Designing a minibinder against a phosphoglycolate phosphatase

How does a small protein grip a surface that offers few large side chains and little charge? This site on phosphoglycolate phosphatase from Acidobacteriota is made of helix segments and loops rich in alanine, serine and threonine. Nonpolar patches lie beside hydroxyls and backbone groups, and a binder that displaces water from them has to offer something in return.

The target sequence: MIYRHFVFDLDGTLIDSRQDLADAANAMLATYGASPLLVADVVAMVGEGARMLVARALARAHVAADPDEALPRFLDAYNEHLTSTTTLYPGVAATLACLHQGARVSVLTNKPQRPTDAILSALGITSVVDAAIGGDTSHGRKPEPAALHALIDQSGVPAAETLMVGDSWVDVATATAAGIDACLAAYGFGYPAVDAAHRHQARWTIATVDELTRLGS

The starting binder: MSQKEEMERDKEEVLKKANPEQRPRIERFFANIFESYDAYKEAGSEELLAELREDYRRHYRAIAASL

Computed backbone of the complex, before any changes:
Amino acid sequence: MIYRHFVFDLDGTLIDSRQDLADAANAMLATYGASPLLVADVVAMVGEGARMLVARALARAHVAADPDEALPRFLDAYNEHLTSTTTLYPGVAATLACLHQGARVSVLTNKPQRPTDAILSALGITSVVDAAIGGDTSHGRKPEPAALHALIDQSGVPAAETLMVGDSWVDVATATAAGIDACLAAYGFGYPAVDAAHRHQARWTIATVDELTRLGS
Amino acid sequence: MSQKEEMERDKEEVLKKANPEQRPRIERFFANIFESYDAYKEAGSEELLAELREDYRRHYRAIAASL
Repeated sequence: MIYRHFVFDLDGTLIDSRQDLADAANAMLATYGASPLLVADVVAMVGEGARMLVARALARAHVAADPDEALPRFLDAYNEHLTSTTTLYPGVAATLACLHQGARVSVLTNKPQRPTDAILSALGITSVVDAAIGGDTSHGRKPEPAALHALIDQSGVPAAETLMVGDSWVDVATATAAGIDACLAAYGFGYPAVDAAHRHQARWTIATVDELTRLGS
Repeated sequence: MSQKEEMERDKEEVLKKANPEQRPRIERFFANIFESYDAYKEAGSEELLAELREDYRRHYRAIAASL
């Protein structure tokens, strides 16, 4: 068994959340009288936390509003429809169940903790996730490594046997900062935007999530 | 009656009451839960199935209350 602890990003790695995130951003923008953004525009804003997504959406829509005042509107809209269109990527539930038999499974996301917990529950995967840290805790956010260090410490698994799995540059940068291996999920919606330098830094790249079972055996 | 058969009956019950705007969200919820159920059933884990049932019941009650 190469790895005994798998740390997953959520959006674009375990779940396809593109439409629900876009709908929430557009619901927030509508409260300012703005026209909706394309789903693809909002998807490009995902990964660095809800406040950054809100700030980028306001700027793209030419809305002169304070992101700190807009953020609650986005979160209210999002929390009403967390999983209206969100699905697990193919094979995720089976892969997590397989890995969980012999390894620790964690979630590390820049999504706030409460919607993170709610999504895991609604998709029926809470029982295969040993710990989850959202982006609004005292551990800070990716790419800062503090939350990843906290998950490693909680797991009792050495950093050398821990793998960070994500679909964006943020996940590779987090792993590098923590001194652990990274795996890029090439099936995730953030992967097309990952530059060559970050792709080179990743120890692994997988086309389907079930490829991870070979790394935990 | 199996856990999955009970959830299938629950799905039919709530869909009868759902309006057209509610229906896709309800169908998505059950599709997601059935995917996890099938994975855990194939894994043979009674523990995962029992934990799934607890999560499912909370969400089902919330859906039923919204109708």

At the outset, the binder's second helix runs from the target loop around T86 to the target helix bearing A93 and A97, while its third helix lies along the target from S121 to V128. Each candidate is an edit of the template, meaning the best design so far. All structures and binding outcomes here are computational estimates, and none has been measured.

1. What happens when E51R reverses a charge on the binder's third helix? Predicted affinity increases greatly. Arginine rests against target S127, just as glutamate does, and binder L48 picks up a contact with target A97. That added packing may contribute, but no salt bridge appears, and the contacts hardly account for the size of the effect. E51R enters the template.

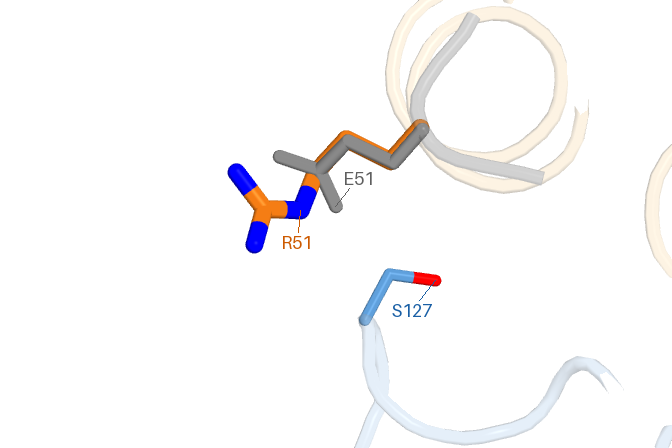
E51R beside target S127, with the old side chain in gray, the new one in orange and the target in blue. The close-ups each come from a single predicted structure, whose polar contacts are dashed; the description keeps to bonds found in a majority of the models.

2. How does L48Q fare, a turn away on the same helix? It brings a large predicted loss. Leucine lies against target A97, S127 and V128, whereas the glutamine candidate cannot be placed reliably on the target. The likely trouble is a polar amide set against alanine and valine side chains, which cannot hydrogen bond with it. L48 stays.

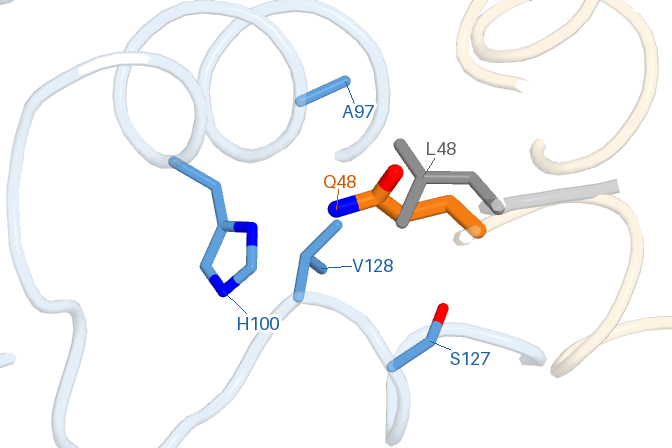
L48Q overlaid on the template's pose, with target A97, H100, S127 and V128.

3. What does P24R do, early in the binder's second helix? It is predicted to impair binding severely. Neither proline nor arginine keeps a consistent contact with the target, so the contacts give no explanation. Proline's rigid ring may help set the start of the helix, and the template keeps it.

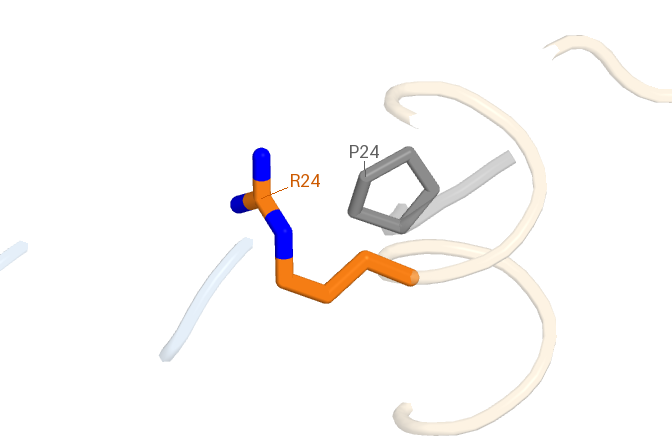
P24R on the binder, with no target residue near enough to be drawn.

4. And S45N, in the loop between the binder's second and third helices? The modelled interface deteriorates sharply. Serine has no lasting contact with the target in this template, yet with asparagine no dependable binding arrangement emerges. Lost contacts cannot explain this, though the loop may need a small residue. Serine remains.

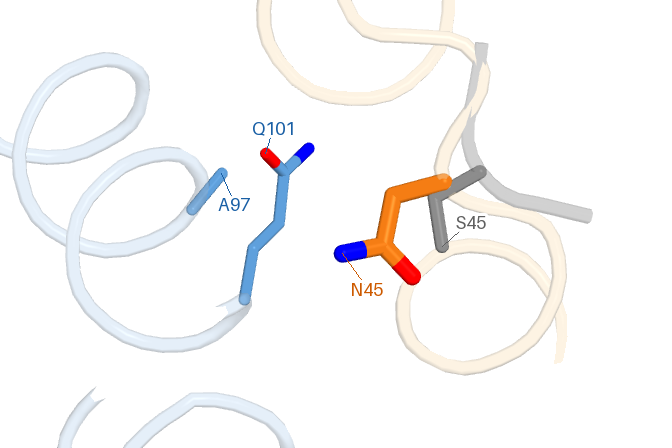
S45N overlaid on the template's pose, near target A97 and Q101.

5. What follows from H59R, farther along the third helix? Predicted affinity decreases steeply. Histidine sits against target S121 and A122, hydrogen bonding to S121 and to the backbone of A122, while the arginine candidate's position is uncertain. Arginine can also donate hydrogen bonds, but its long, flexible chain probably fails to reproduce the ring's geometry. H59 is kept.

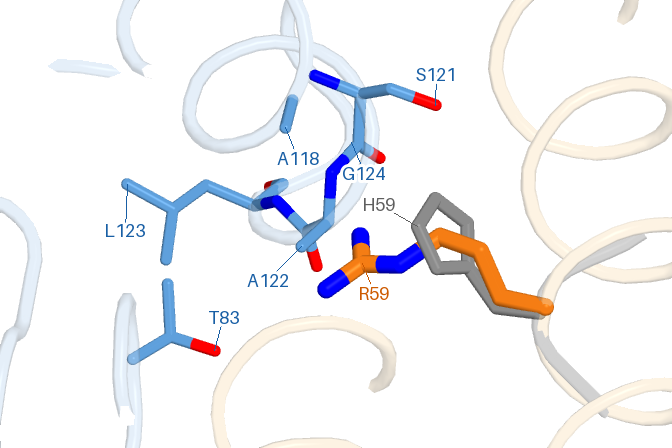
H59R overlaid on the template's pose, with target residues including S121, A122 and L123.

6. What if D55L replaces an acid on that helix with a hydrocarbon? The edit is predicted to be very harmful. Aspartate only grazes target S121 and T126, and the leucine candidate finds no convincing fit. These hydroxyl-bearing neighbours plausibly suit a polar side chain better, even where contact is light. The template retains D55.

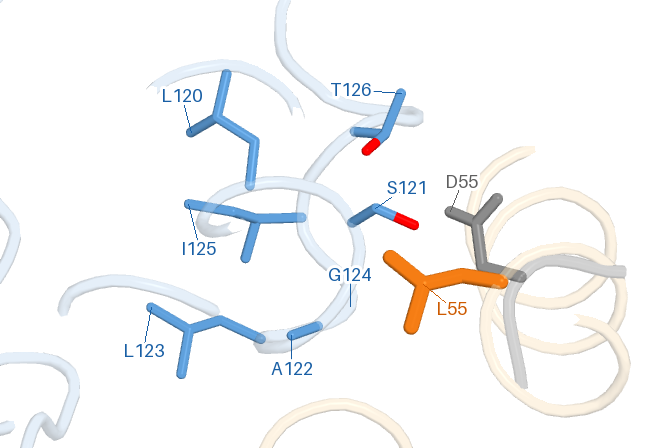
D55L overlaid on the template's pose, beside the target stretch from L120 to T126.

7. How does the second helix respond when A39S adds a hydroxyl? The result is a large predicted loss. Alanine meets target A93 and A94, and with serine the complex is no longer modelled with confidence. A hydroxyl among those methyl groups would presumably give up water without finding a new partner. The edit is dropped.

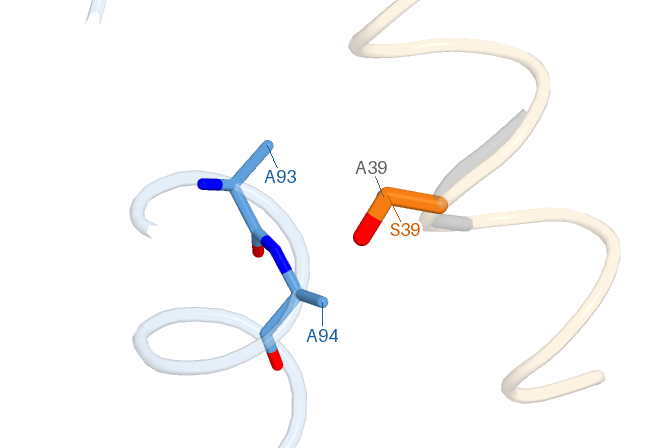
A39S overlaid on the template's pose, facing target A93 and A94.

8. What comes of R51F, which puts an aromatic ring on the third helix? It is predicted to impair binding badly. Arginine contacts target S127, but the phenylalanine candidate has no well-defined placement. Since arginine outperforms both glutamate and phenylalanine, this position seems to favor a flexible, positively charged side chain over mere bulk. R51 stays.

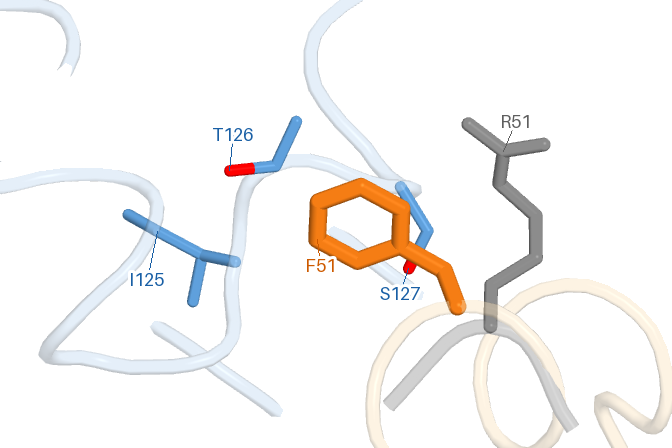
R51F overlaid on the template's pose, with target I125, T126 and S127.

9. What about A43N, at the end of the second helix? Predicted affinity decreases by a wide margin. Alanine just brushes target A97 and Q101, and asparagine leaves the binding mode unresolved. The larger amide may crowd this edge of the interface, or its poorer helix-forming tendency may unsettle the binder. Alanine is retained.

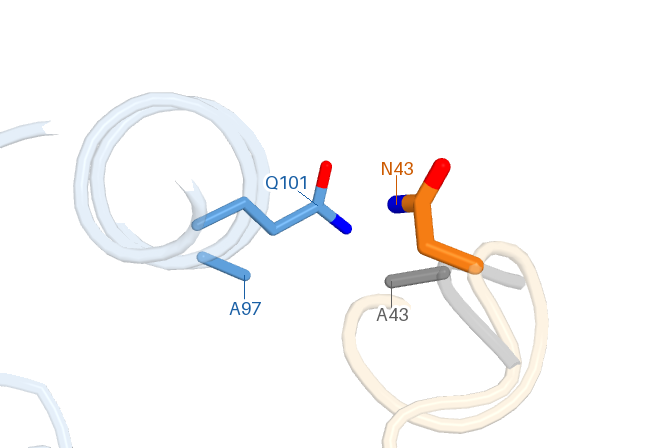
A43N overlaid on the template's pose, near target A97 and Q101.

10. Where does A39V lead, with a branched side chain on the second helix? It gives a predicted gain. Alanine touches target A93 and A94, whereas valine reaches A94, A97 and C98, and the binder shifts on the target. Binder R28 now hydrogen bonds to the backbone of target T83, S84 and T86. In exchange, binder N32 loses its bond to the target's T86 backbone, and binder S36 loses both its bond to the target's L123 backbone and its contact with G124. Taken with the serine result, this suggests that position 39 rewards nonpolar packing, although the shift may also contribute. A39V joins E51R in the template.

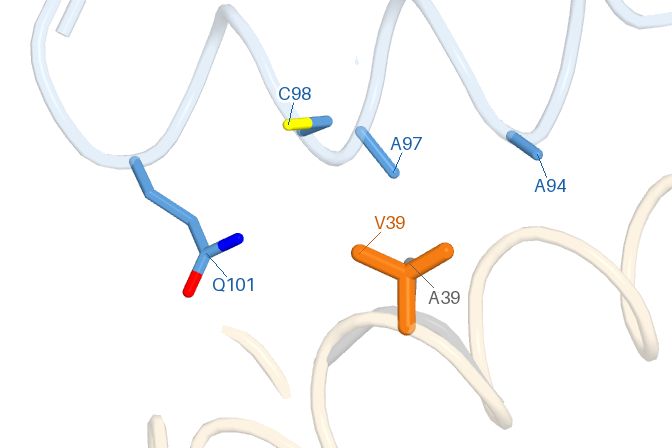
A39V with the previous binder overlaid on the new pose, among target A94, A97, C98 and Q101.

11. What is the effect of I33S, in the middle of the second helix? The modelled interface deteriorates greatly. Isoleucine covers target G124, while the serine candidate cannot be positioned with any assurance. Glycine has no side chain, so the binder probably has to supply the bulk here, and isoleucine may also support the binder's own core. I33 is kept.

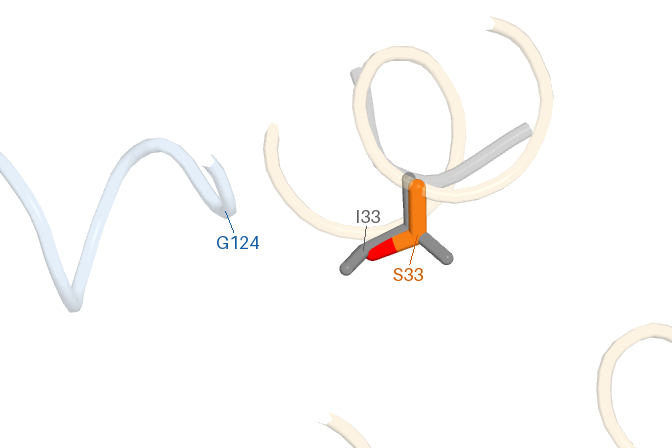
I33S next to target G124.

12. What happens when E35A trims a glutamate on that helix to a methyl group? A large predicted loss follows. Glutamate leans on target A93, but alanine makes no consistent contact, and the binder moves. Binder R28 loses its bonds to the backbone of target S84 and T86, along with its contact with T87. New hydrogen bonds link binder N32 and S36 to the backbone of target A122 and G124, respectively, and binder Y40 to target S127, but they apparently do not compensate. E35 stays.

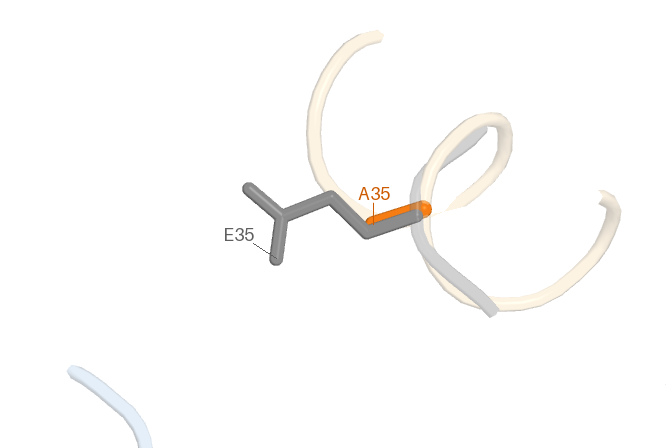
E35A with the previous binder overlaid on the new pose, and no target residue near enough to be drawn.

13. How does E35V compare with the template? It too is predicted to be very harmful. Valine only skims target A93, and the binder again moves. Binder N32 gains a bond to the target backbone at T86, and binder S36 at L123 and G124, but R28 gives up its bonds to the backbone of target T83, S84 and T86. Both replacements suggest that glutamate helps hold the orientation in which R28 engages that loop. The template is unchanged.

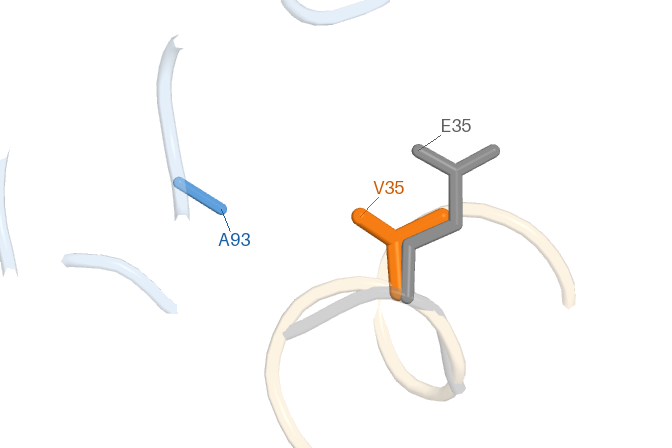
E35V with the previous binder overlaid on the new pose, beside target A93.

14. What does S45H do in the binder's loop? Predicted affinity decreases. In the current template, serine hydrogen bonds to target Q101, and histidine replaces that bond with simple contact. Elsewhere, binder N32 meets target A93, and binder D55 touches and hydrogen bonds to target T126 as binder H59 loses its bond there. With asparagine also disfavored, serine's small size may matter as well as its bond. S45 remains.

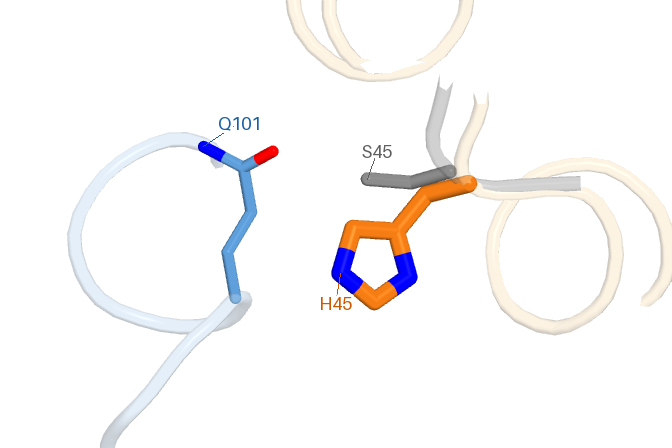
S45H beside target Q101.

15. What if N32M exchanges an amide on the second helix for a thioether? The edit is predicted to impair binding strongly. Asparagine nestles against target L88 and L123 and hydrogen bonds to the L123 backbone, while methionine yields no trustworthy model of the complex. The neighbouring leucines are nonpolar, but methionine's side chain cannot supply that bond, which may be decisive. N32 is kept.

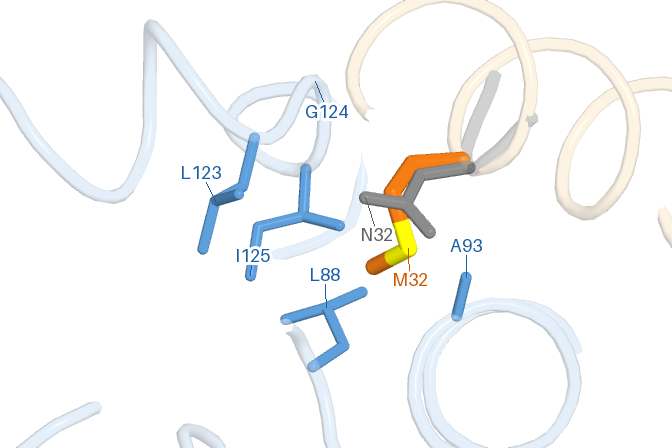
N32M overlaid on the template's pose, with target residues including L88, A93 and L123.

16. And N32L, with a side chain closer to asparagine in shape? This is also a large predicted loss. Asparagine's fit against target L88 and L123 gives way to an uncertain placement of the whole binder. Both a flexible and a branched nonpolar residue fare poorly, which strengthens the inference that the amide's hydrogen bonding matters. Asparagine stays in the template.

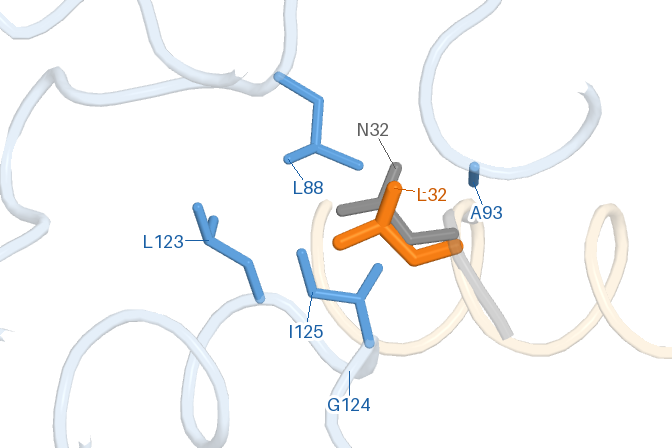
N32L overlaid on the template's pose, with target residues including L88, L123 and G124.

17. What results from S36I, one turn farther along the second helix? The modelled interface improves greatly. Serine makes only glancing contact with target A93, A97 and V128, whereas isoleucine settles against all of them and I125 as well. The hydrogen bond to target T126 also passes from binder H59 to D55. Serine's backbone bond is already absent after A39V, so isoleucine probably fills a nonpolar hollow at little cost. S36I is carried forward.

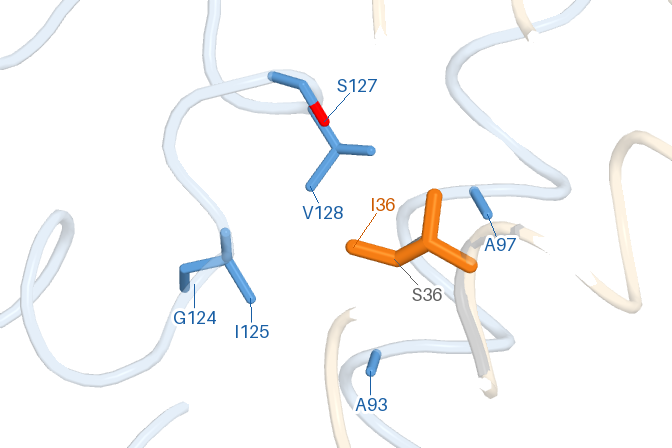
S36I among target A93, A97, G124, I125, S127 and V128.

The best design overall combines S36I, A39V and E51R. It is predicted to bind far better than the starting binder, and its interface is modelled with confidence.

Its sequence: MSQKEEMERDKEEVLKKANPEQRPRIERFFANIFEIYDVYKEAGSEELLARLREDYRRHYRAIAASL

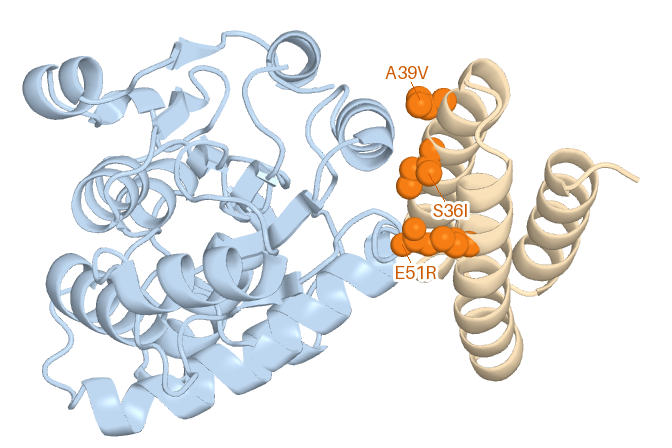
The final complex, with the target in pale blue, the binder in pale orange and the side chains that differ from the start as orange spheres.

So what does this target want from a binder? The predictions favor branched nonpolar side chains on the second helix, with I36 against target A93, A97, I125 and V128, and V39 against target A94, A97 and C98. Nearby, binder I33 and the untested F29 cover target G124.

Around that centre, the predictions favor well-placed polar groups. Binder R28 hydrogen bonds to the backbone of target T83, S84 and T86, and binder N32 to the backbone of target L123. Binder S45, D55 and H59 bond to target Q101, T126 and S121, respectively. Glutamate is preferred at binder position 35, beside target A93, and leucine at 48, which ends up against target Q101. Arginine is favored at 51 and proline at 24, although neither is among the final design's main contacts.

The predictions argue against polar replacements at binder positions 33, 39, 43 and 48, nonpolar ones at 32, 35, 51 and 55, larger residues at 45, and arginine at 24 or 59. Added hydrocarbon is expected to help where a small side chain faces the target's nonpolar patch, and to hurt where it displaces a polar group that has a partner on the target.